The target is a SUF system FeS assembly protein from Deinococcus, or possibly one domain of it: MLPEALARQIITDHSQHPRGRGEIAGVPHATRENPGCGDQVTVWARVEGGRLLEVRFTGRGCAISQASASLMTQALAGKGLEEARALAARYRAMVMGEAPPDPALGDLVALGGVSRLHARRKCALLAWQALEAALAGPHE

The starting binder is a 113-residue nanobody: QVQLQESGGGLVQPGGSLRLSCAASGTTYGLAFMGWYRQAPGKERELVASILASGRTIYAESVEGRFTISRDNVKNTLYLQMNSLKPEDTAMYYCRDYFTESWGQGTQVTVSS

Modelled complex:
Amino acid sequence: MLPEALARQIITDHSQHPRGRGEIAGVPHATRENPGCGDQVTVWARVEGGRLLEVRFTGRGCAISQASASLMTQALAGKGLEEARALAARYRAMVMGEAPPDPALGDLVALGGVSRLHARRKCALLAWQALEAALAGPHE
Amino acid sequence: QVQLQESGGGLVQPGGSLRLSCAASGTTYGLAFMGWYRQAPGKERELVASILASGRTIYAESVEGRFTISRDNVKNTLYLQMNSLKPEDTAMYYCRDYFTESWGQGTQVTVSS
């Protein structure tokens, strides 16, 4: 959907100047890793009144994993939990090539080209999997 | 399904200003992913400025600080404010809707020395 050069510029900007980088004291968090690439992302989620008020992350990895995490923190801040889960599902569908990029994803559409890069799909989902784990609580 | 029409071009002296407009019609998502491009004679079309869904703006180095991209979602119009114009800015200027991959017809900007 976006021109490749523009998508690369957005990914580069978010990987080099991440939004939402850091920790949040006293809130749920979880870590996910992609051992094949050496990616590691930890996500903190502050939830109040059924709303995901703030998301932050730390970690290391490829430009795609870091940009995805950075974009995630912007996209989800202030959303109700059900809205956040719906957006995550739409994002996953785009990354997996199961649906085309959707304007409702906002700047996340910059990662739409990852669907054609099968080895990079895990990188694009890592932060979102960490968020899901942070929100899920202690049971399976 | 999106139609784009540019206006506001013309002849201007170096150091002058122009504001280009791009009126959009058809289905849009609030002009969420829009850009201005330009093409000088004998050159490839080049990116001038973009505005993203987040409102983040991106500029070519040659125009940063002089040009401002903006949008008005009520009027469904994209703008390019061009200040401190130089002869090197002479080109046909096009707006683009990135999501629909639509282009306008272009508006000529000529900066005479």
């Amino acid at each position: 959907m976006l021109p490749e050069a523009l998508a690369r510029q957005i990914i580069t900007d978010h990987s080099q100047h991440p939004r939402g980088r850091g920790e949040i004291a006293g809130v749920p968090h979880a870590t996910r890793e992609n051992p094949g690439c050496g990616d590691q992302v930890t996500v903190w989620a502050r939830v109040e009144g059924g709303r995901l008020l703030e998301v932050r992350f730390t970690g290391r990895g490829c430009a795609i994993s870091q940009a995805s995490a950075s974009l995630m923190t912007q996209a989800l801040a202030g959303k109700g939990l059900e809205e956040a889960r719906a957006l995550a599902a739409r994002y996953r569908a785009m990354v997996m090539g199961e649906a085309p990029p959707d304007p409702a994803l906002g700047d996340l559409v910059a990662l739409g080209g990852v669907s054609r890069l099968h080895a990079r799909r895990k990188c694009a989902l890592l932060a979102w999997q960490a968020l899901e784990a942070a929100l899920a609580g202690p049971h399976e | 399904q999106v139609q784009l029409q540019e206006s506001g071009g013309g002849l201007v002296q170096p150091g002058g200003s122009l504001r280009l407009s791009c009126a959009a019609s058809g289905t849009t998502y609030g002009l969420a992913f829009m850009g201005w491009y330009r093409q000088a004679p004998g050159k490839e079309r080049e990116l001038v400025a973009s505005i993203l869904a987040s409102g983040r703006t991106i500029y070519a180095e040659s125009v940063e600080g002089r040009f401002t991209i903006s949008r008005d979602n009520v009027k469904n119009t994209l703008y390019l404010q061009m200040n401190s114009l130089k002869p090197e800015d002479t080109a046909m200027y096009y707006c683009r809707d990135y999501f629909t991959e639509s282009w306008g017809q272009g508006t000529q900007v000529t900066v005479s020395s």

The site takes in the target's N-terminal Met1, Leu2 and Pro3, the helix bearing Leu6, Gln9, Ile10 and Asp13, and a later stretch that includes Asp102, Pro103, Gly106, Asp107 and Val109. Numbering runs sequentially along each chain, without an antibody scheme. All structures and binding changes here are computed, with nothing measured at the bench. Each trial mutates the best design so far, called the working design, and is compared with it.

The first trial, Phe33Leu in CDR1, is predicted to improve binding. The phenylalanine rests against the target's Leu2, Gly106, Asp107 and Val109, while leucine only grazes them. Less contact is no obvious reason for a gain, but a smaller side chain may let the surrounding loops settle more comfortably. Leu33 joins the working design.

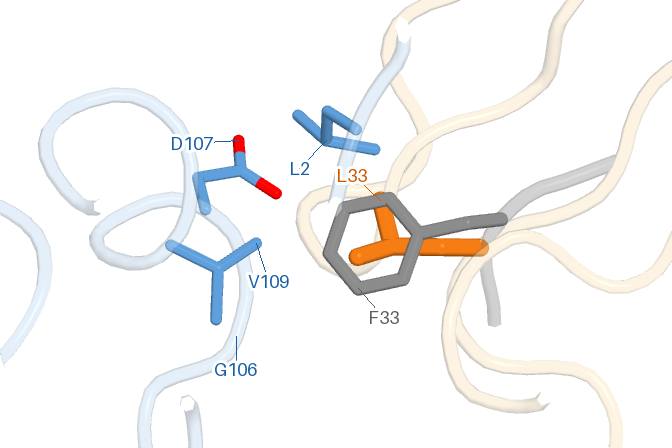
Phe33Leu, with the old side chain in gray, the new one in orange, and target residues Leu2, Gly106, Asp107 and Val109 in blue. The close-ups each come from a single predicted structure, whose polar contacts are dashed; a bond that most other predictions lack is treated as absent in the text.

Pairing Ala53His in CDR2 with Phe99Glu in CDR3 is predicted to impair binding severely. Ala53 sits against target Gly106 and hydrogen-bonds through its backbone to Asp107, while Phe99 covers the target's Asp102, Pro103 and Val109. The variant cannot be placed reliably on the target. Histidine may be too bulky, or glutamate may be repelled by Asp102, but the effects cannot be separated. Neither is kept.

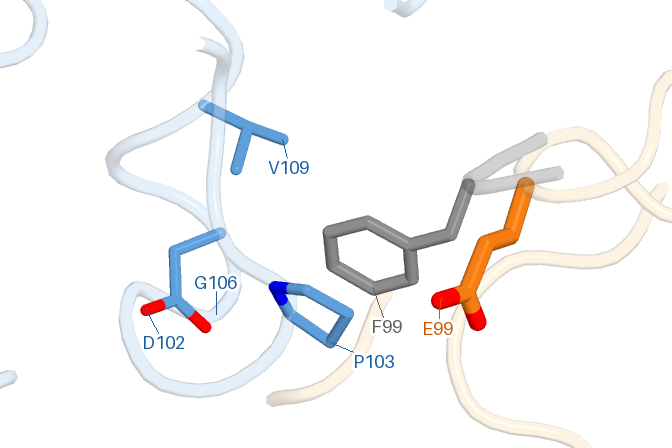
Phe99Glu beside target residues Asp102, Pro103, Gly106 and Val109.

With Ala53Arg alone, predicted binding also falls sharply, and there is no trustworthy bound structure. Target Gly106 has no side chain and allows a close approach, so a long arginine plausibly lacks room where alanine's methyl group fits. Alanine stays.

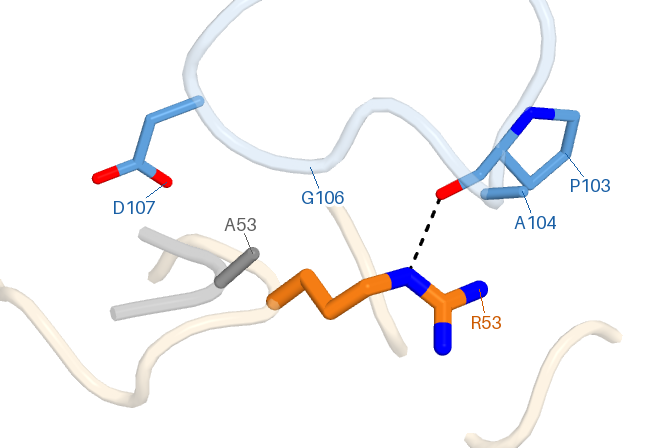
Ala53Arg with the target's Pro103, Ala104, Gly106 and Asp107.

Next comes Phe99Ile, which is predicted to impair binding greatly. Isoleucine holds on to target Pro103 but gives up Asp102 and Val109. Being hydrophobic is apparently not enough here: the broad ring seems to span a surface that a short, branched side chain cannot. The working design keeps Phe99.

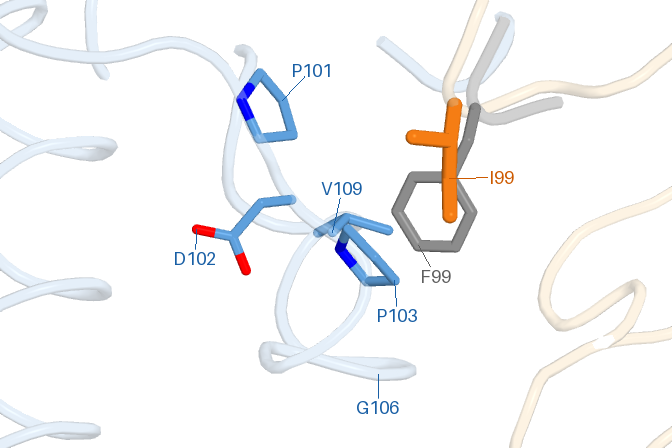
Phe99Ile near target residues Pro101, Asp102, Pro103, Gly106 and Val109.

Tyr29Leu in CDR1 and Tyr98Gln in CDR3 together bring a large predicted loss of binding. Tyr29 leans on target Pro103, and Tyr98 on the target's Leu2, Pro3 and Leu6. The variant has no dependable pose from which to read new contacts. Taking aromatic rings off these nonpolar surfaces is a likely cost, though either mutation could be responsible, and both are dropped.

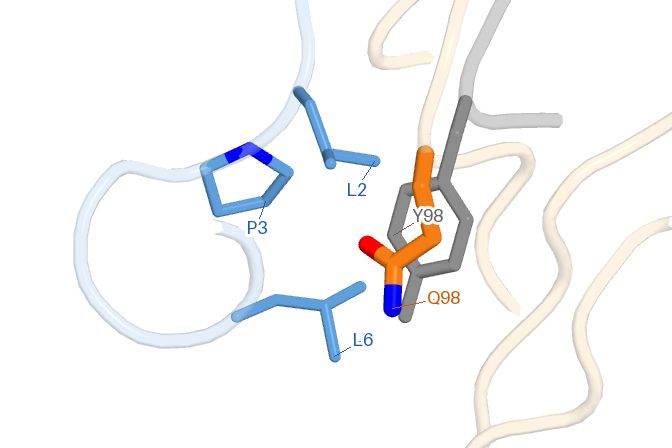
Tyr98Gln and the target's Leu2, Pro3 and Leu6.

Ser54Leu, in CDR2, is predicted to impair binding heavily. Serine hydrogen-bonds to target Asp107 through both its backbone and its hydroxyl. Leucine loses those bonds and lies against target Gln74 instead, probably a poor exchange for polar groups that satisfy a carboxylate. Serine remains.

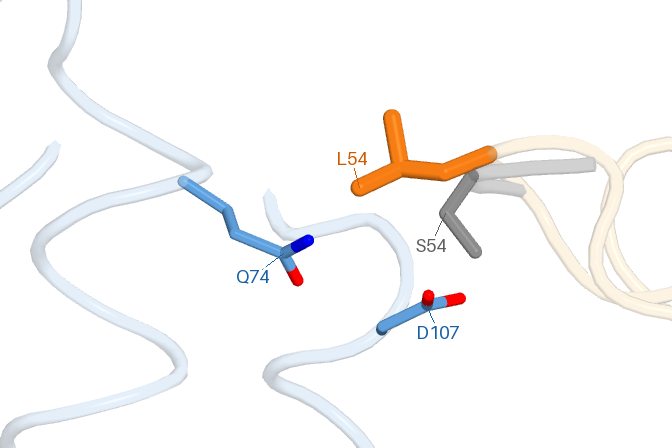
Ser54Leu with target residues Gln74 and Asp107.

The next trial, Ile58His, is predicted to impair binding. This CDR2 side chain moves from target Gln9 to Leu6, and the binder's Arg56 stops nestling against target Asp13. The more polar ring may sit less well along the helix and unsettle its neighbor. It is not carried forward.

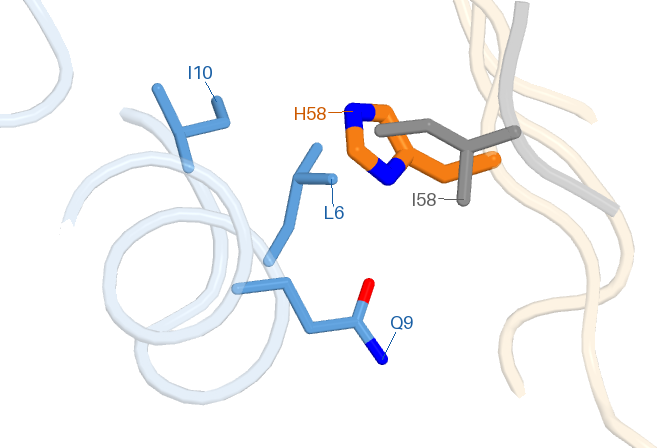
Ile58His alongside the target's Leu6, Gln9 and Ile10.

For Arg96Lys in CDR3, the prediction is much weaker binding. Arginine only brushes target Pro3, and lysine makes no consistent contact, so the interface does not explain a loss this large. Arg96 might help shape the binder's own loop, and it is retained.

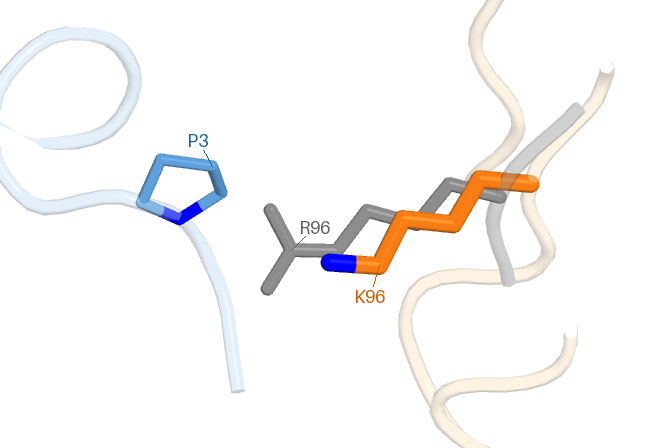
Arg96Lys near target Pro3.

Tyr98Pro is predicted to improve binding. Proline keeps tyrosine's contact with target Leu2, gives up Pro3 and Leu6, and gains a backbone-to-backbone hydrogen bond with Met1. The binder's framework takes over the vacated surface, with Tyr37 meeting target Pro3 and Leu47 meeting target Ala5 and Leu6. Meanwhile, binder Arg56 loses its packing against target Asp13, though not the salt bridge, and binder Phe99 leaves target Val109. The new fit around the target's N-terminus seems to outweigh those losses, and Pro98 joins Leu33 in the working design.

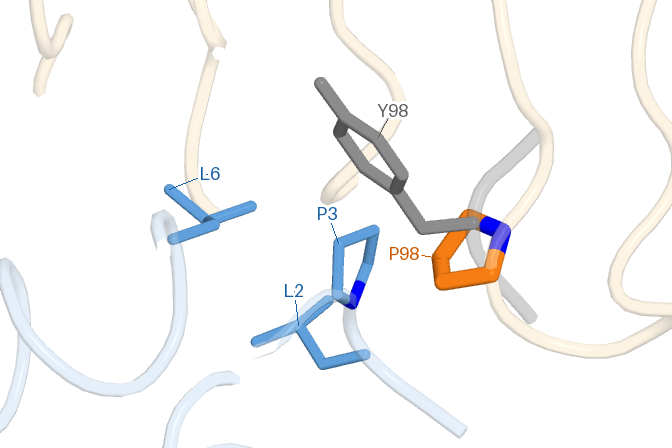
Tyr98Pro with target residues Leu2, Pro3 and Leu6.

On this background, Ile58Phe is predicted to impair binding. Isoleucine now touches the target's Leu6 and Gln9, whereas phenylalanine lies against Gln9 and Asp13. Binder Tyr37 also loses target Pro3. Giving up these nonpolar contacts may account for the decline, and the working design is unchanged.

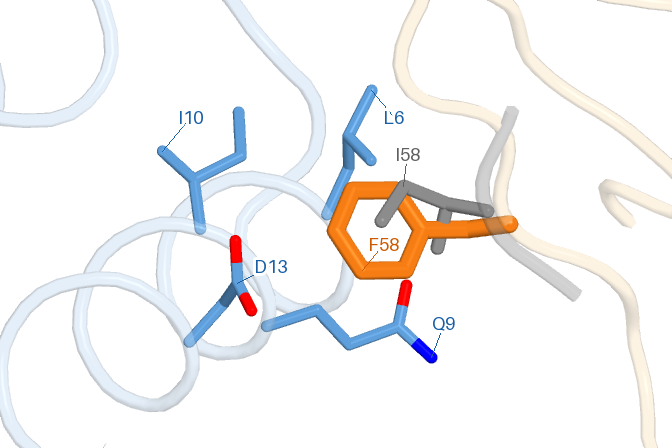
Ile58Phe beside the target's Leu6, Gln9, Ile10 and Asp13.

Pro98Arg produces a steep drop in predicted binding. Proline's backbone bond to target Met1 and its contact with Leu2 give way to a complex too uncertain to interpret. A long, charged side chain probably suits this largely nonpolar patch poorly, and the mutation is discarded.

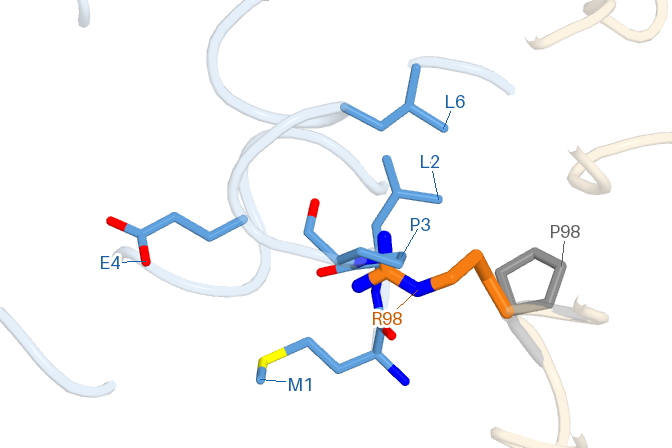
Pro98Arg, with the variant overlaid on the earlier design's pose, near target residues Met1, Leu2, Pro3, Glu4 and Leu6.

Ser54Ala and Arg56Trp, made together, are predicted to impair binding severely. Alanine preserves the backbone bond to target Asp107 but has no hydroxyl to offer it. Tryptophan forfeits the salt bridge to target Asp13 and only skims target Arg19. Farther away, binder Phe99 loses target Asp102, and binder Glu101 loses its hydrogen bond to the backbone of target Met1. Each mutation removes a partner for an aspartate, so neither can take the blame alone. Both are set aside.

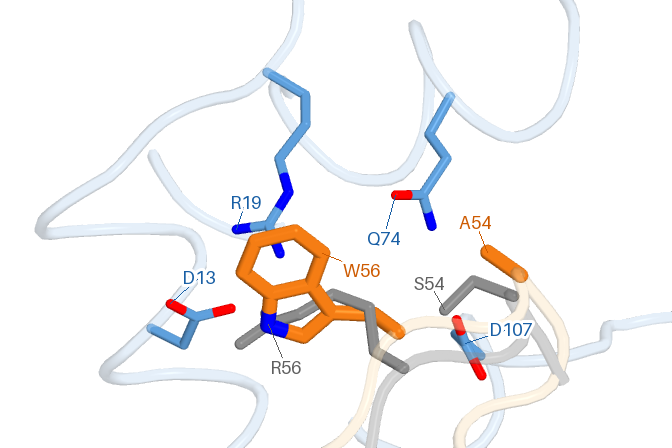
Ser54Ala and Arg56Trp with the target's Asp13, Arg19, Gln74 and Asp107.

Ser50Asn in CDR2 is predicted to impair binding. Both side chains touch target Leu6, and the differences lie elsewhere. Binder Phe99 regains target Val109, but binder Leu47 parts from target Ala5 and Leu6, and binder Arg96 from target Pro3. The larger asparagine may nudge the nanobody away from the start of the helix. Ser50 stays.

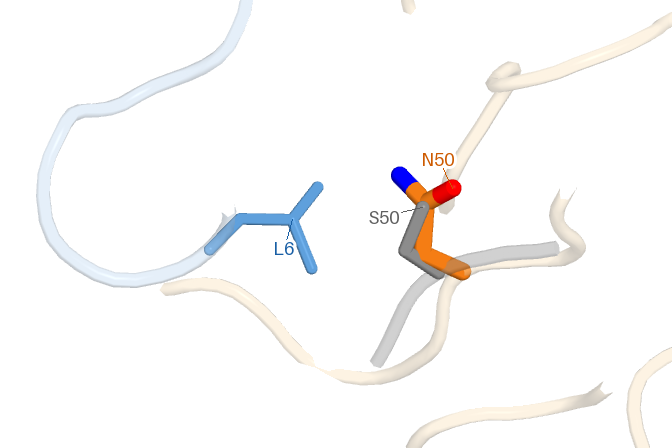
Ser50Asn next to target Leu6.

Combining Ile58Phe with Pro98Phe is predicted to improve binding. Phe58 keeps isoleucine's contacts with target Leu6 and Gln9 and adds Ile10 and Asp13. Phe98 keeps the backbone bond to target Met1 and the contact with Leu2, while also covering Pro3 and Leu6. The framework contacts from binder Tyr37 and Leu47 disappear.

Ile58Phe alone lowered predicted binding on this same background, so its effect may depend on position 98, with the rings now sharing target Leu6. Pro98Phe is not tested alone, however, and might simply outweigh a cost at position 58. Both mutations enter the working design.

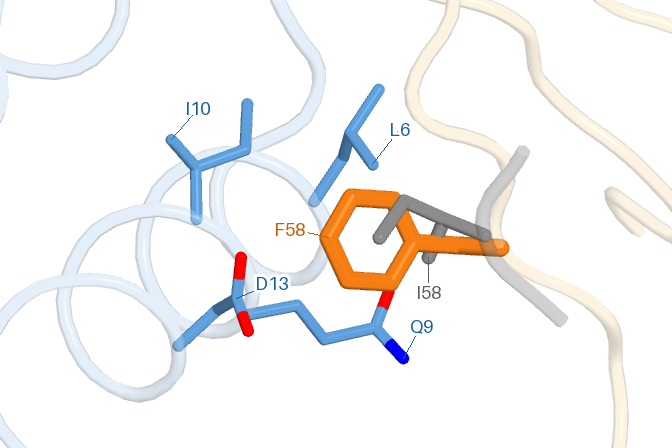
Ile58Phe with target residues Leu6, Gln9, Ile10 and Asp13.

Arg56Lys leaves predicted binding essentially unchanged. Lysine makes the same salt bridge to target Asp13 and likewise sits near the positively charged target Arg19. This suggests that the charge matters more than the group carrying it. The working design keeps arginine.

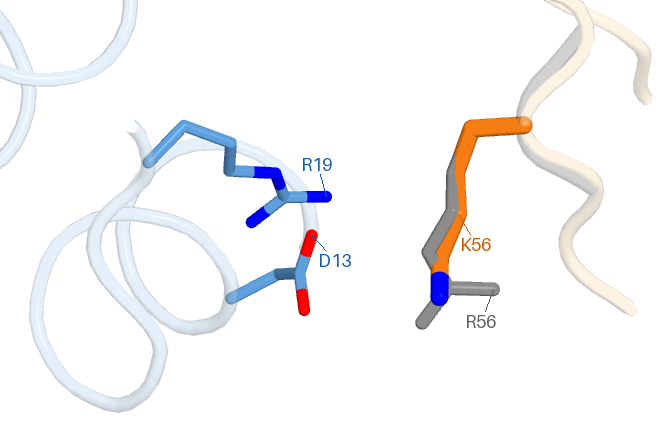
Arg56Lys with the target's Asp13 and Arg19.

Leu33Tyr is predicted to impair binding greatly. Leucine makes only glancing contact with the target's Leu2, Gly106 and Val109, and the tyrosine variant finds no reliable placement. Since leucine also outperformed phenylalanine, crowding is a reasonable guess, perhaps worsened by burying a hydroxyl. Leu33 is retained.

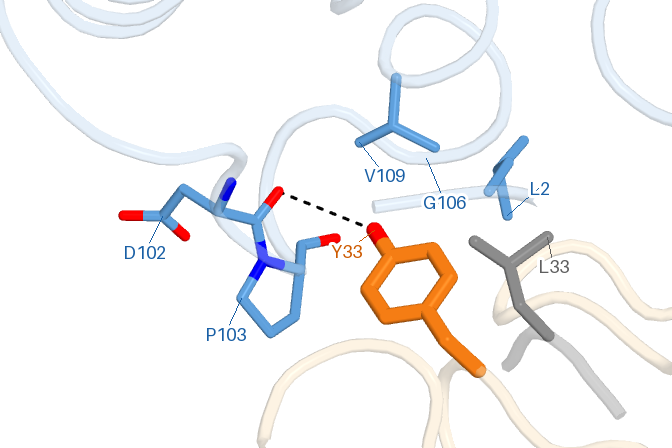
Leu33Tyr among target residues Leu2, Asp102, Pro103, Gly106 and Val109.

The best design overall differs from the start by Phe33Leu, Ile58Phe and Tyr98Phe. It is predicted to bind far better, with a confidently modelled interface: QVQLQESGGGLVQPGGSLRLSCAASGTTYGLALMGWYRQAPGKERELVASILASGRTFYAESVEGRFTISRDNVKNTLYLQMNSLKPEDTAMYYCRDFFTESWGQGTQVTVSS

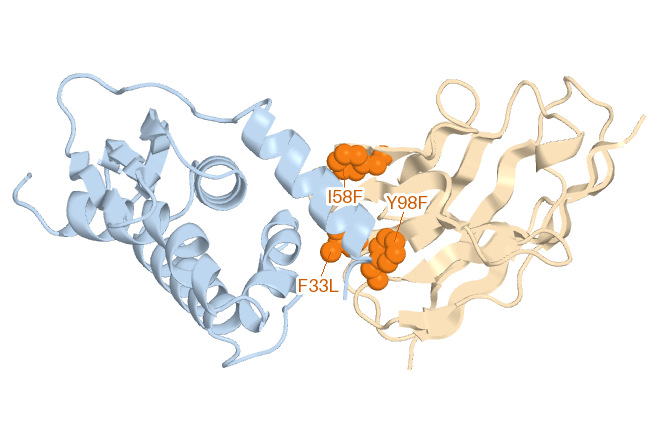
The whole final complex, with the target in pale blue, the binder in pale orange, and side chains that differ from the start as orange spheres.

For this target, the predictions favor aromatic cover around a few polar anchors. Phenylalanines at binder positions 58 and 98, taken together, cover the target's first helix and N-terminus, where the backbone of position 98 and binder Glu101 hydrogen-bond to Met1. Binder Phe99 spans the patch around target Pro103, with Tyr29 alongside. In CDR2, Leu52 rests on target Ile10 and Asp107, and the favored residues are a small Ala53 against target Gly106, a hydrogen-bonding Ser54 for target Asp107, and arginine or lysine at 56 for target Asp13.

Elsewhere on the binder, the predictions prefer leucine to an aromatic ring at 33, serine to asparagine at 50, and arginine to lysine at 96. They argue against bulk at 53 or 54, arginine at 98, and giving up the ring at 99.